A small helical protein, the carrier domain-containing protein from Verrucomicrobiae, poses a mixed chemical problem as a target. Its site combines greasy methionine, leucine, isoleucine and proline side chains with polar and charged ones. A binder has to cover the nonpolar surface while leaving the polar groups either in water or with a suitable partner.

The target sequence is: MEHELLDLIRTEILDSAEPLTPRGDLFGAGLDSMRIMQLLLVIEDRFDVAIDPADLSRGNFSTAEKIAALVAEKQAPASR

The starting design, a 94-residue minibinder, is: SLSKNQVITIMEILIGLPELLMKSVDEGKPASVLQKIVDKAREVFEYYQGELPKGFVKAYKEFLKEVEANPKDAKKIAKKYHKIAVKWLNKVIN

This is the structural model for those sequences.
């Protein structure tokens, strides 16, 4: 999933020839307001999850590793 | 309540909707895709609106109402309200 997410962000969101790393700063790589909204919709469609408004923060979207953790949290079944 | 930086972040995300709508219209995306964009932005807006500047909230409500009523004019509507929303963001930033 993290590798798939990195490739998705690089090719579909940032359109960058440069490889991204899991801890690389996405805002420094060109993530902006439009791209965050685009990324939300692509993630929800690709991974069949709902990202809640409460999860929207620069921290959660600062790196691919953080986004992957958020997606994994949303994919996990309800506890019990 | 949200900090100033959190308010700025949410306003930036919400400004992304009119930008994405303009791009999606230019790319010829179907109406179902445009509606998904609007629906997600409405969800975010309604969750946070009590934390945002009242002028921004008023403008964003008008934007959502107009784009849903006039989907064939989505790009023109998005361009109009994007300018207004950015002005409000700049007032908060300064």
């Amino acid at each position: 999933m993290e590798h798939e997410l990195l490739d998705l962000i690089r090719t579909e969101i940032l359109d960058s020839a440069e490889p991204l790393t899991p801890r690389g700063d996405l805002f420094g790589a060109g993530l902006d307001s439009m791209r965050i909204m685009q990324l939300l919709l692509v993630i929800e469609d690709r991974f069949d999850v709902a990202i809640d408004p409460a999860d929207l923060s620069r921290g959660n979207f600062s790196t691919a590793e953080k986004i992957a953790a958020l997606v994994a949290e949303k994919q996990a079944p309800a506890s019990r | 309540s949200l900090s100033k930086n959190q308010v700025i972040t949410i306003m930036e995300i919400l400004i992304g909707l009119p930008e994405l709508l303009m791009k999606s219209v230019d790319e010829g995306k179907p109406a179902s895709v445009l509606q998904k964009i609007v629906d997600k932005a409405r969800e975010v807006f309604e969750y946070y609106q009590g934390e945002l500047p009242k002028g921004f909230v008023k403008a964003y409500k008008e934007f959502l109402k107009e784009v849903e009523a006039n989907p064939k004019d989505a790009k023109k509507i998005a361009k109009k309200y994007h300018k207004i929303a950015v002005k409000w963001l700049n007032k908060v930033i300064n």

At the start, the binder's first helix lies against target Ser33, Met34, Ile36, Met37 and Gln38 and reaches Leu56 and Ser57. Its second helix meets target Leu41, Glu44 and the stretch around Pro53. All structures and binding effects described here are computed, not measured.

## Round 1: Trp88 to Glu

Think of binder Trp88 to Glu as a predicted upgrade to binding. The position is on the fourth helix, and neither side chain keeps up any contact with the target.

The interface shifts elsewhere. The backbone of binder Glu12 gains a hydrogen bond to target Ser33, and binder Leu17 and Lys40 settle against target Met37. Binder Ile13, Ile37 and Lys40 lose their packing against target Ile36, Leu41 and Glu44, respectively. These distant exchanges do not clearly explain the gain. Glu88 is carried forward in the best design so far.

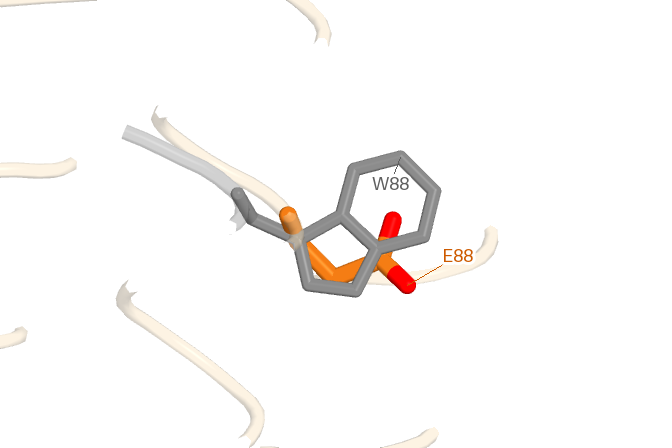
Binder Trp88 to Glu, with the old side chain gray and the new one orange; target residues, blue in close-ups, are too distant to appear here. Each close-up shows one of several predicted models, with close polar atoms joined by dashes; the text follows the consensus of the predictions, so the two can differ.

## Round 2: Lys40 to Val

For binding to the target, binder Lys40 to Val is predicted to be detrimental. This second-helix lysine does two jobs: its hydrocarbon stem rests on target Met37, Leu40 and Leu41, and its positive tip forms a salt bridge with target Glu44. Short, uncharged valine only grazes Met37 and Leu41. Binder Lys36 picks up contact with Leu41 and a bridge to Glu44, apparently without making up the loss. Lys40 stays.

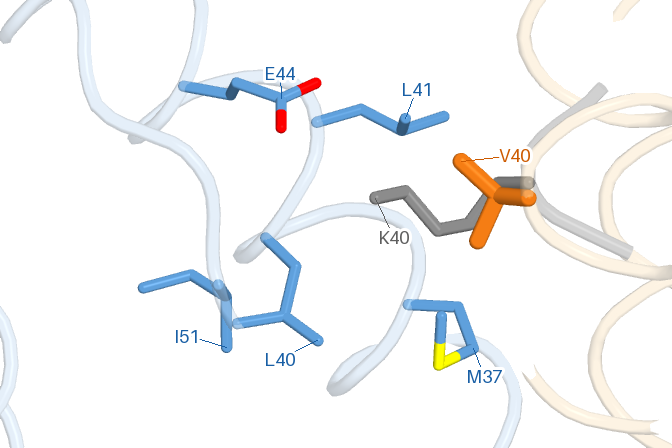
Binder Lys40 to Val, with target Met37, Leu40, Leu41, Glu44 and Ile51.

## Round 3: Leu17 to Phe

Predicted binding by the Leu17 to Phe variant trails that of the best design so far. Both side chains reach from the binder's first helix to target Met37, so the ring finds no new partner. Binder Lys40 leaves Met37 and hydrogen-bonds to the backbone of target Ile51, while binder Val44 gains contact with target Pro53. The ring may crowd the packing around the methionine, and leucine is kept.

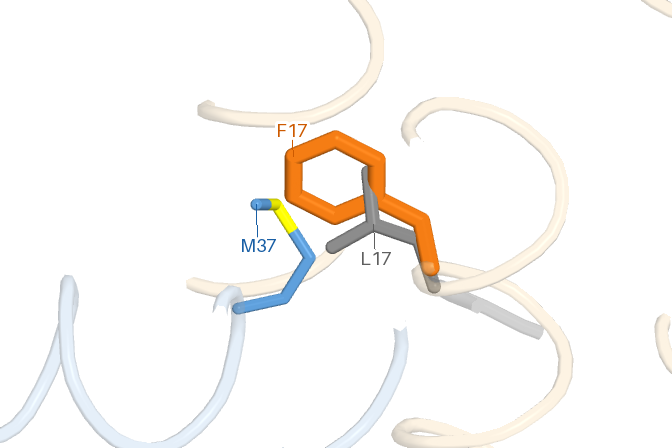
Binder Leu17 to Phe, beside target Met37.

## Round 4: Gly16 to Tyr

Binder Gly16 to Tyr sends predicted affinity sharply down. The glycine, on the first helix, just brushes target Ser33 and Met34. Tyrosine lies against Met34 and hydrogen-bonds to target Gln38, but its neighbours pay: binder Leu20 loses target Met34 and Met37, and binder Glu12 loses its backbone bond to Ser33. Among other shifts, binder Glu43 comes near the like-charged target Asp52.

Having no side chain probably lets glycine bring the helix close to the target. Gly16 remains.

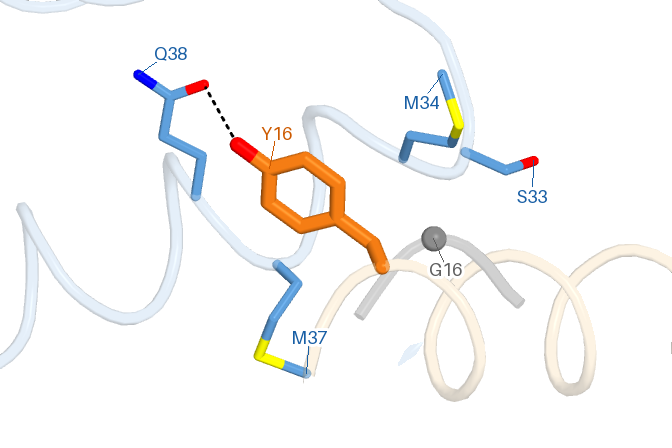
Binder Gly16 to Tyr, with target Ser33, Met34, Met37 and Gln38.

## Round 5: Thr9 to Ser

It seems that Thr9 to Ser, placed in the best design so far, is inconsequential for predicted binding. Threonine, early in the binder's first helix, makes only glancing contact with target Arg58. Serine keeps the hydroxyl, drops a methyl group and sits more fully against that arginine, with no evident benefit. Thr9 is retained.

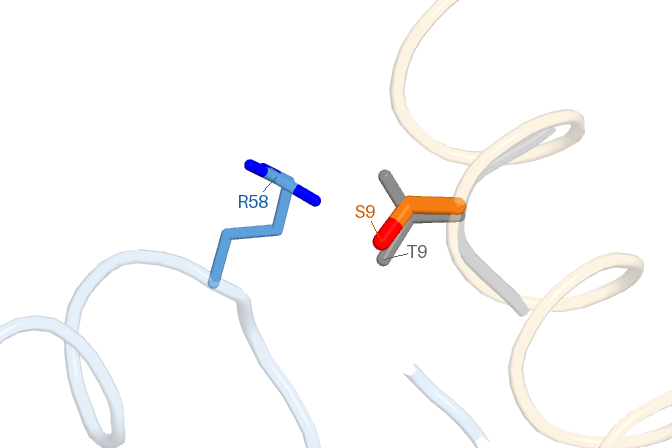
Binder Thr9 to Ser, next to target Arg58.

## Round 6: Leu20 to Ser

Think of binder Leu20 to Ser as a downgrade to modelled binding. From the first helix, leucine covers target Met34, Met37 and Gln38, whereas serine only skims target Met37, Gln38 and Leu41. Binder Glu19 and Lys23 also let go of Met34, although binder Glu12 rearranges to touch it and target Ser33. A small polar group is probably a poor cover for the methionines, so Leu20 stays.

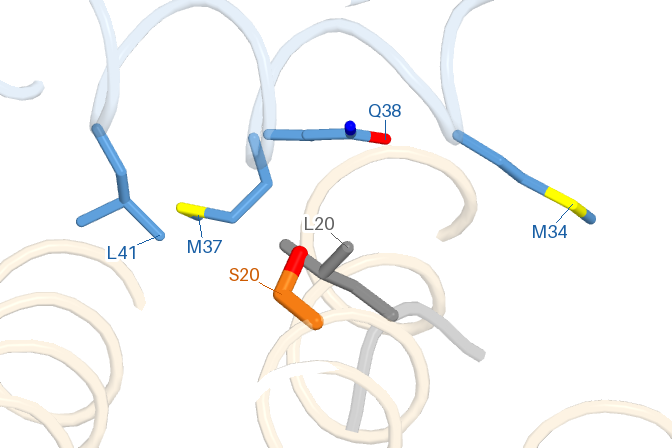
Binder Leu20 to Ser, with target Met34, Met37, Gln38 and Leu41.

## Round 7: Glu43 to Tyr

For predicted binding, binder Glu43 to Tyr is strongly detrimental. Either side chain at this second-helix position rests on target Pro53, and the only other difference is a new hydrogen bond from binder Lys40 to the backbone of target Ile51. The contacts do not account for so large a loss. The mutation is dropped.

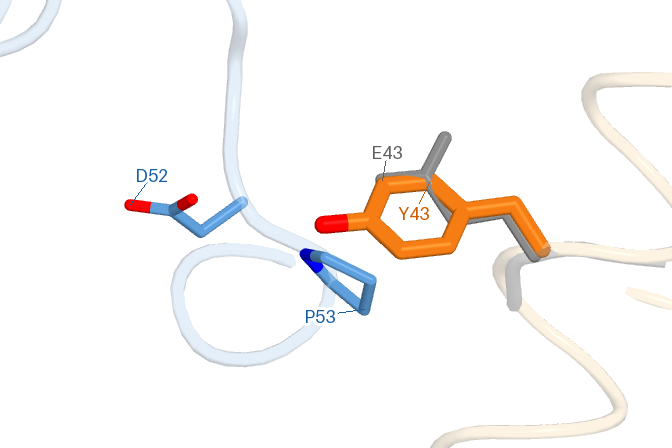
Binder Glu43 to Tyr, near target Asp52 and Pro53.

## Round 8: Glu12 to Leu

Computed binding by the Glu12 to Leu variant falls far behind that of the best design so far. This residue on the binder's first helix hydrogen-bonds to target Ser33 through its backbone, and leucine does the same. The mutation removes a negative charge, but the unchanged contacts leave the result unexplained. Glu12 is kept.

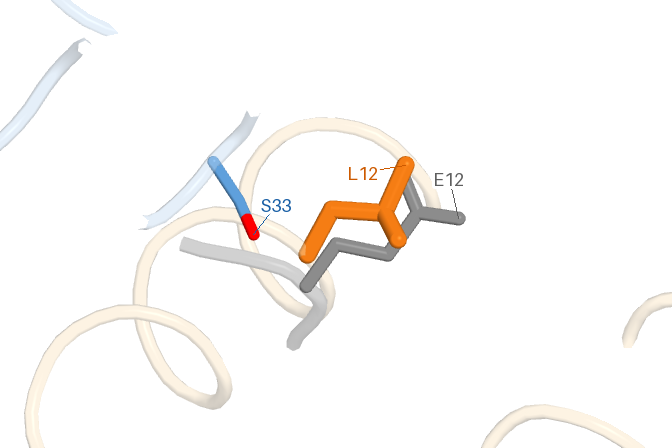
Binder Glu12 to Leu, beside target Ser33.

## Round 9: Lys40 to Glu

With binder Lys40 to Glu, predicted affinity goes steeply down. Glutamate still touches target Leu41 but loses target Met37 and Leu40, and the salt bridge with target Glu44 gives way to two neighbouring negative charges.

Read this alongside valine: removing the positive charge is costly, and reversing it is costlier. Both mutations also shed packing, so the position likely benefits from lysine's length as well as its charge. Lysine stays.

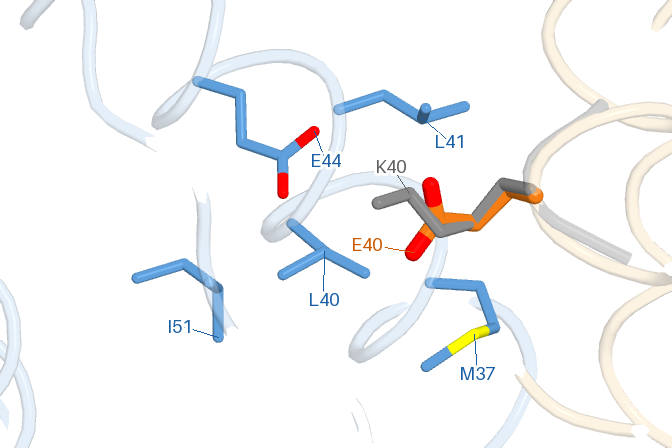
Binder Lys40 to Glu, with target Met37, Leu40, Leu41, Glu44 and Ile51.

## Round 10: Ile13 to Phe

Placed in the best design so far, Ile13 to Phe is favorable to predicted binding. Isoleucine, on the binder's first helix, touches target Met37 and Leu56. Phenylalanine keeps both and extends to target Ser33, Ile36 and Ser57, while binder Val44 gains contact with target Pro53.

In exchange, binder Leu20 and Lys40 come off Met37, and binder Glu12 loses its backbone bond to Ser33. The broad ring probably fills this largely nonpolar patch well enough to outweigh those losses. Phe13 joins Glu88 in the best design so far.

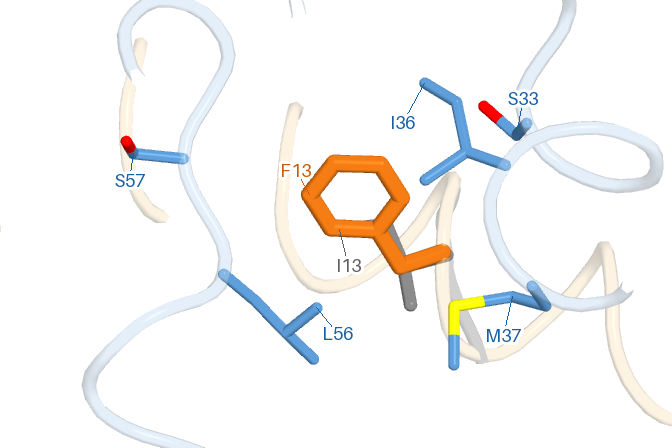
Binder Ile13 to Phe, among target Ser33, Ile36, Met37, Leu56 and Ser57.

## Round 11: Lys61 to Glu

Think of binder Lys61 to Glu as a neutral mutation for predicted binding. Neither residue at this third-helix position makes lasting contact with the target. The same reversal that is so costly at binder position 40 passes unnoticed here, presumably because it faces no charged target partner. Lys61 remains.

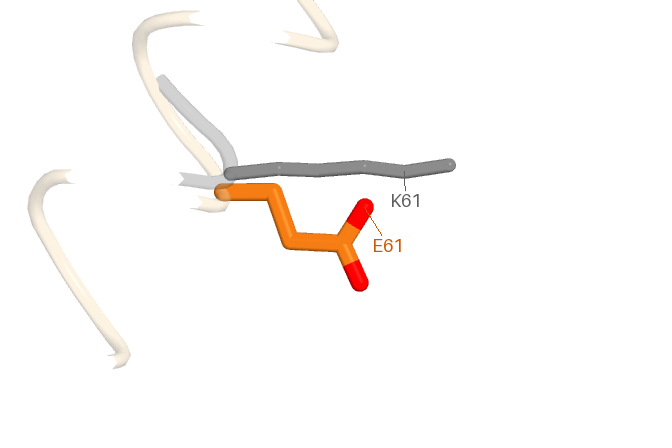
Binder Lys61 to Glu, with no target residue near enough to show.

## Round 12: Thr9 to Tyr

For binding to the target, binder Thr9 to Tyr is expected to be highly detrimental. Where threonine hardly reaches target Arg58, tyrosine presses against target Phe27, Ile36, Ser57 and Arg58. Yet binder Phe13, one helical turn away, loses target Ser33 and Ser57, and binder Glu43 approaches the negative target Asp52. The two rings may compete for room, a reminder to check a mutation's neighbours as well as its own contacts. Thr9 stays.

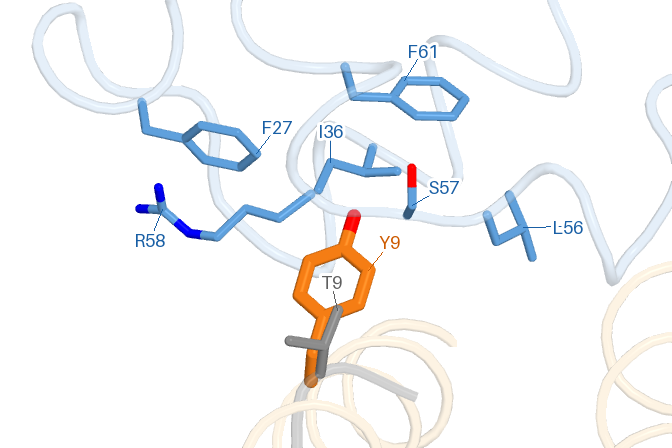
Binder Thr9 to Tyr, with target Phe27, Ile36, Leu56, Ser57, Arg58 and Phe61.

## Round 13: Thr9 to Gly

Modelled binding by the Thr9 to Gly variant resembles that of the best design so far. Glycine gives up even the faint touch on target Arg58. Together, serine, tyrosine and glycine suggest that binder position 9 contributes little and mainly needs to stay small. The design keeps threonine.

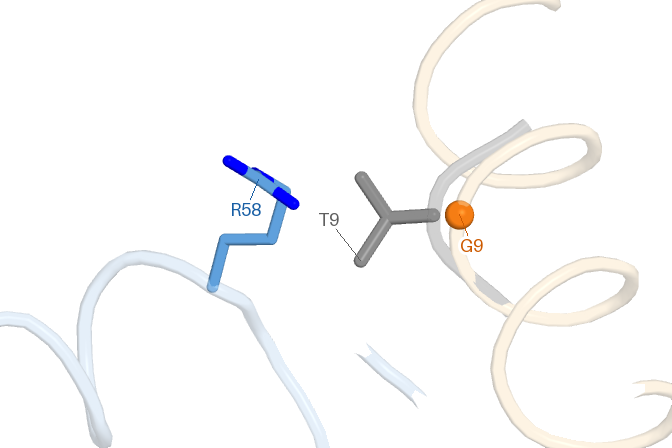
Binder Thr9 to Gly, near target Arg58.

## Round 14: Tyr47 to Trp

Binder Tyr47 to Trp leaves predicted affinity flat. Both side chains extend from the second helix onto target Pro53 and Ala54. Aromatic faces generally sit well against proline rings, and either seems to serve here, with the larger one reaching nothing new. Tyr47 is retained.

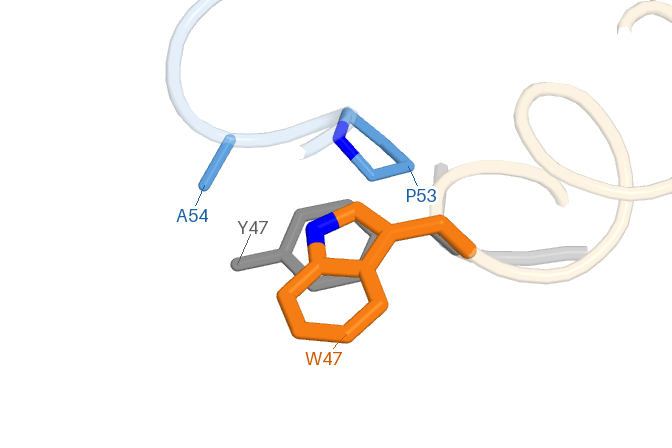
Binder Tyr47 to Trp, with target Pro53 and Ala54.

## Round 15: Tyr47 to Lys

Placed in the best design so far, Tyr47 to Lys is very unfavorable to computed binding. Lysine forms a salt bridge with target Asp52 but abandons target Pro53 and Ala54. The binder also shifts its pose: its Phe13 trades target Ser33, Ile36 and Ser57 for target Leu40, and its Thr9 and Ile10 meet target Leu56 and Ala54, respectively.

Since tryptophan is tolerated, a ring here probably helps seat the binder in a way the salt bridge cannot. Tyrosine stays.

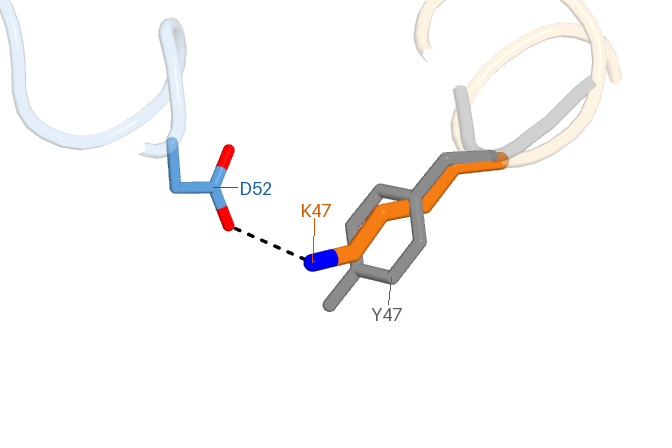
Binder Tyr47 to Lys beside target Asp52, with the old binder superimposed on the new pose.

## Round 16: Phe45 to His

Think of binder Phe45 to His as neutral for expected binding. Although it belongs to the second helix, which lines the interface, neither side chain consistently touches the target. That may be why a smaller, more polar ring makes little difference. Phe45 is kept.

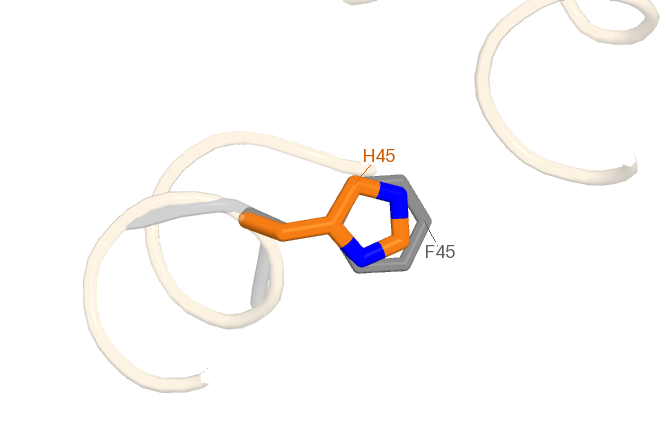
Binder Phe45 to His, with no target residue close enough to appear.

## Round 17: Val44 to Ile

For binding to the target, binder Val44 to Ile is predicted to be neutral. Both branched, nonpolar side chains reach from the second helix to target Pro53 and Leu56. Binder Leu20 regains target Met37, but the extra carbon itself finds no new partner. Val44 remains.

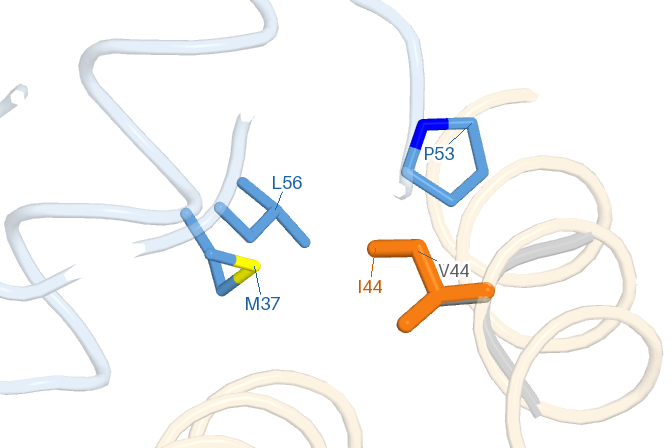
Binder Val44 to Ile, with target Met37, Pro53 and Leu56.

## What the target wants

The best design overall is the one from round 10, carrying Trp88 to Glu and Ile13 to Phe. Its predicted binding is far better than that of the start, and its interface is modelled with confidence.

Its sequence is: SLSKNQVITIMEFLIGLPELLMKSVDEGKPASVLQKIVDKAREVFEYYQGELPKGFVKAYKEFLKEVEANPKDAKKIAKKYHKIAVKELNKVIN

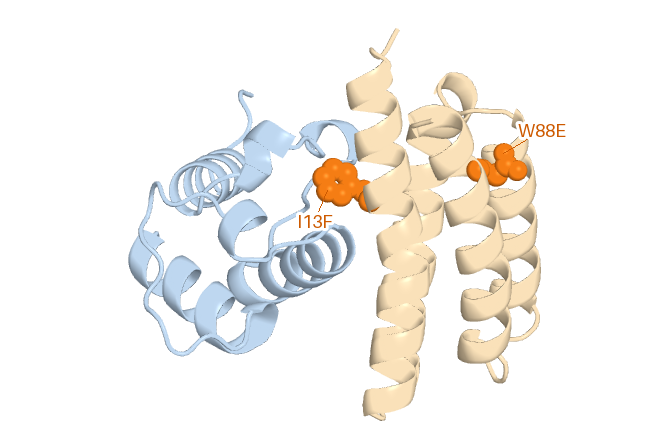
The whole final complex, with the target pale blue, the binder pale orange and the mutated binder side chains Phe13 and Glu88 as orange spheres.

On the binder's first helix, the predictions favor a broad ring at position 13, spanning target Ile36, Met37 and Leu56. They prefer leucine to phenylalanine at binder position 17, against target Met37, and leucine to serine at binder position 20, against target Met34 and Gln38. Binder Glu19 and Lys23 also flank Met34, though neither is tested. Room matters too: binder position 16 does much better as glycine than as tyrosine, and position 9 accepts threonine, serine or glycine.

On the second helix, the predictions favor a long, positive side chain at binder position 40, lying across target Leu40 and Leu41 to pair with target Glu44. Around target Pro53, they favor valine or isoleucine at binder position 44 and an aromatic ring at 47, next to the untested binder Tyr48, which hydrogen-bonds to the proline's backbone. Glutamate is preferred to the alternatives tried at binder positions 12, 43 and 88, for reasons the contacts do not reveal.

What the predictions disfavor in the binder is added bulk at positions 9, 16 and 17, a small polar residue at 20, a short or negative one at 40, and giving up the ring at 47 for a salt bridge.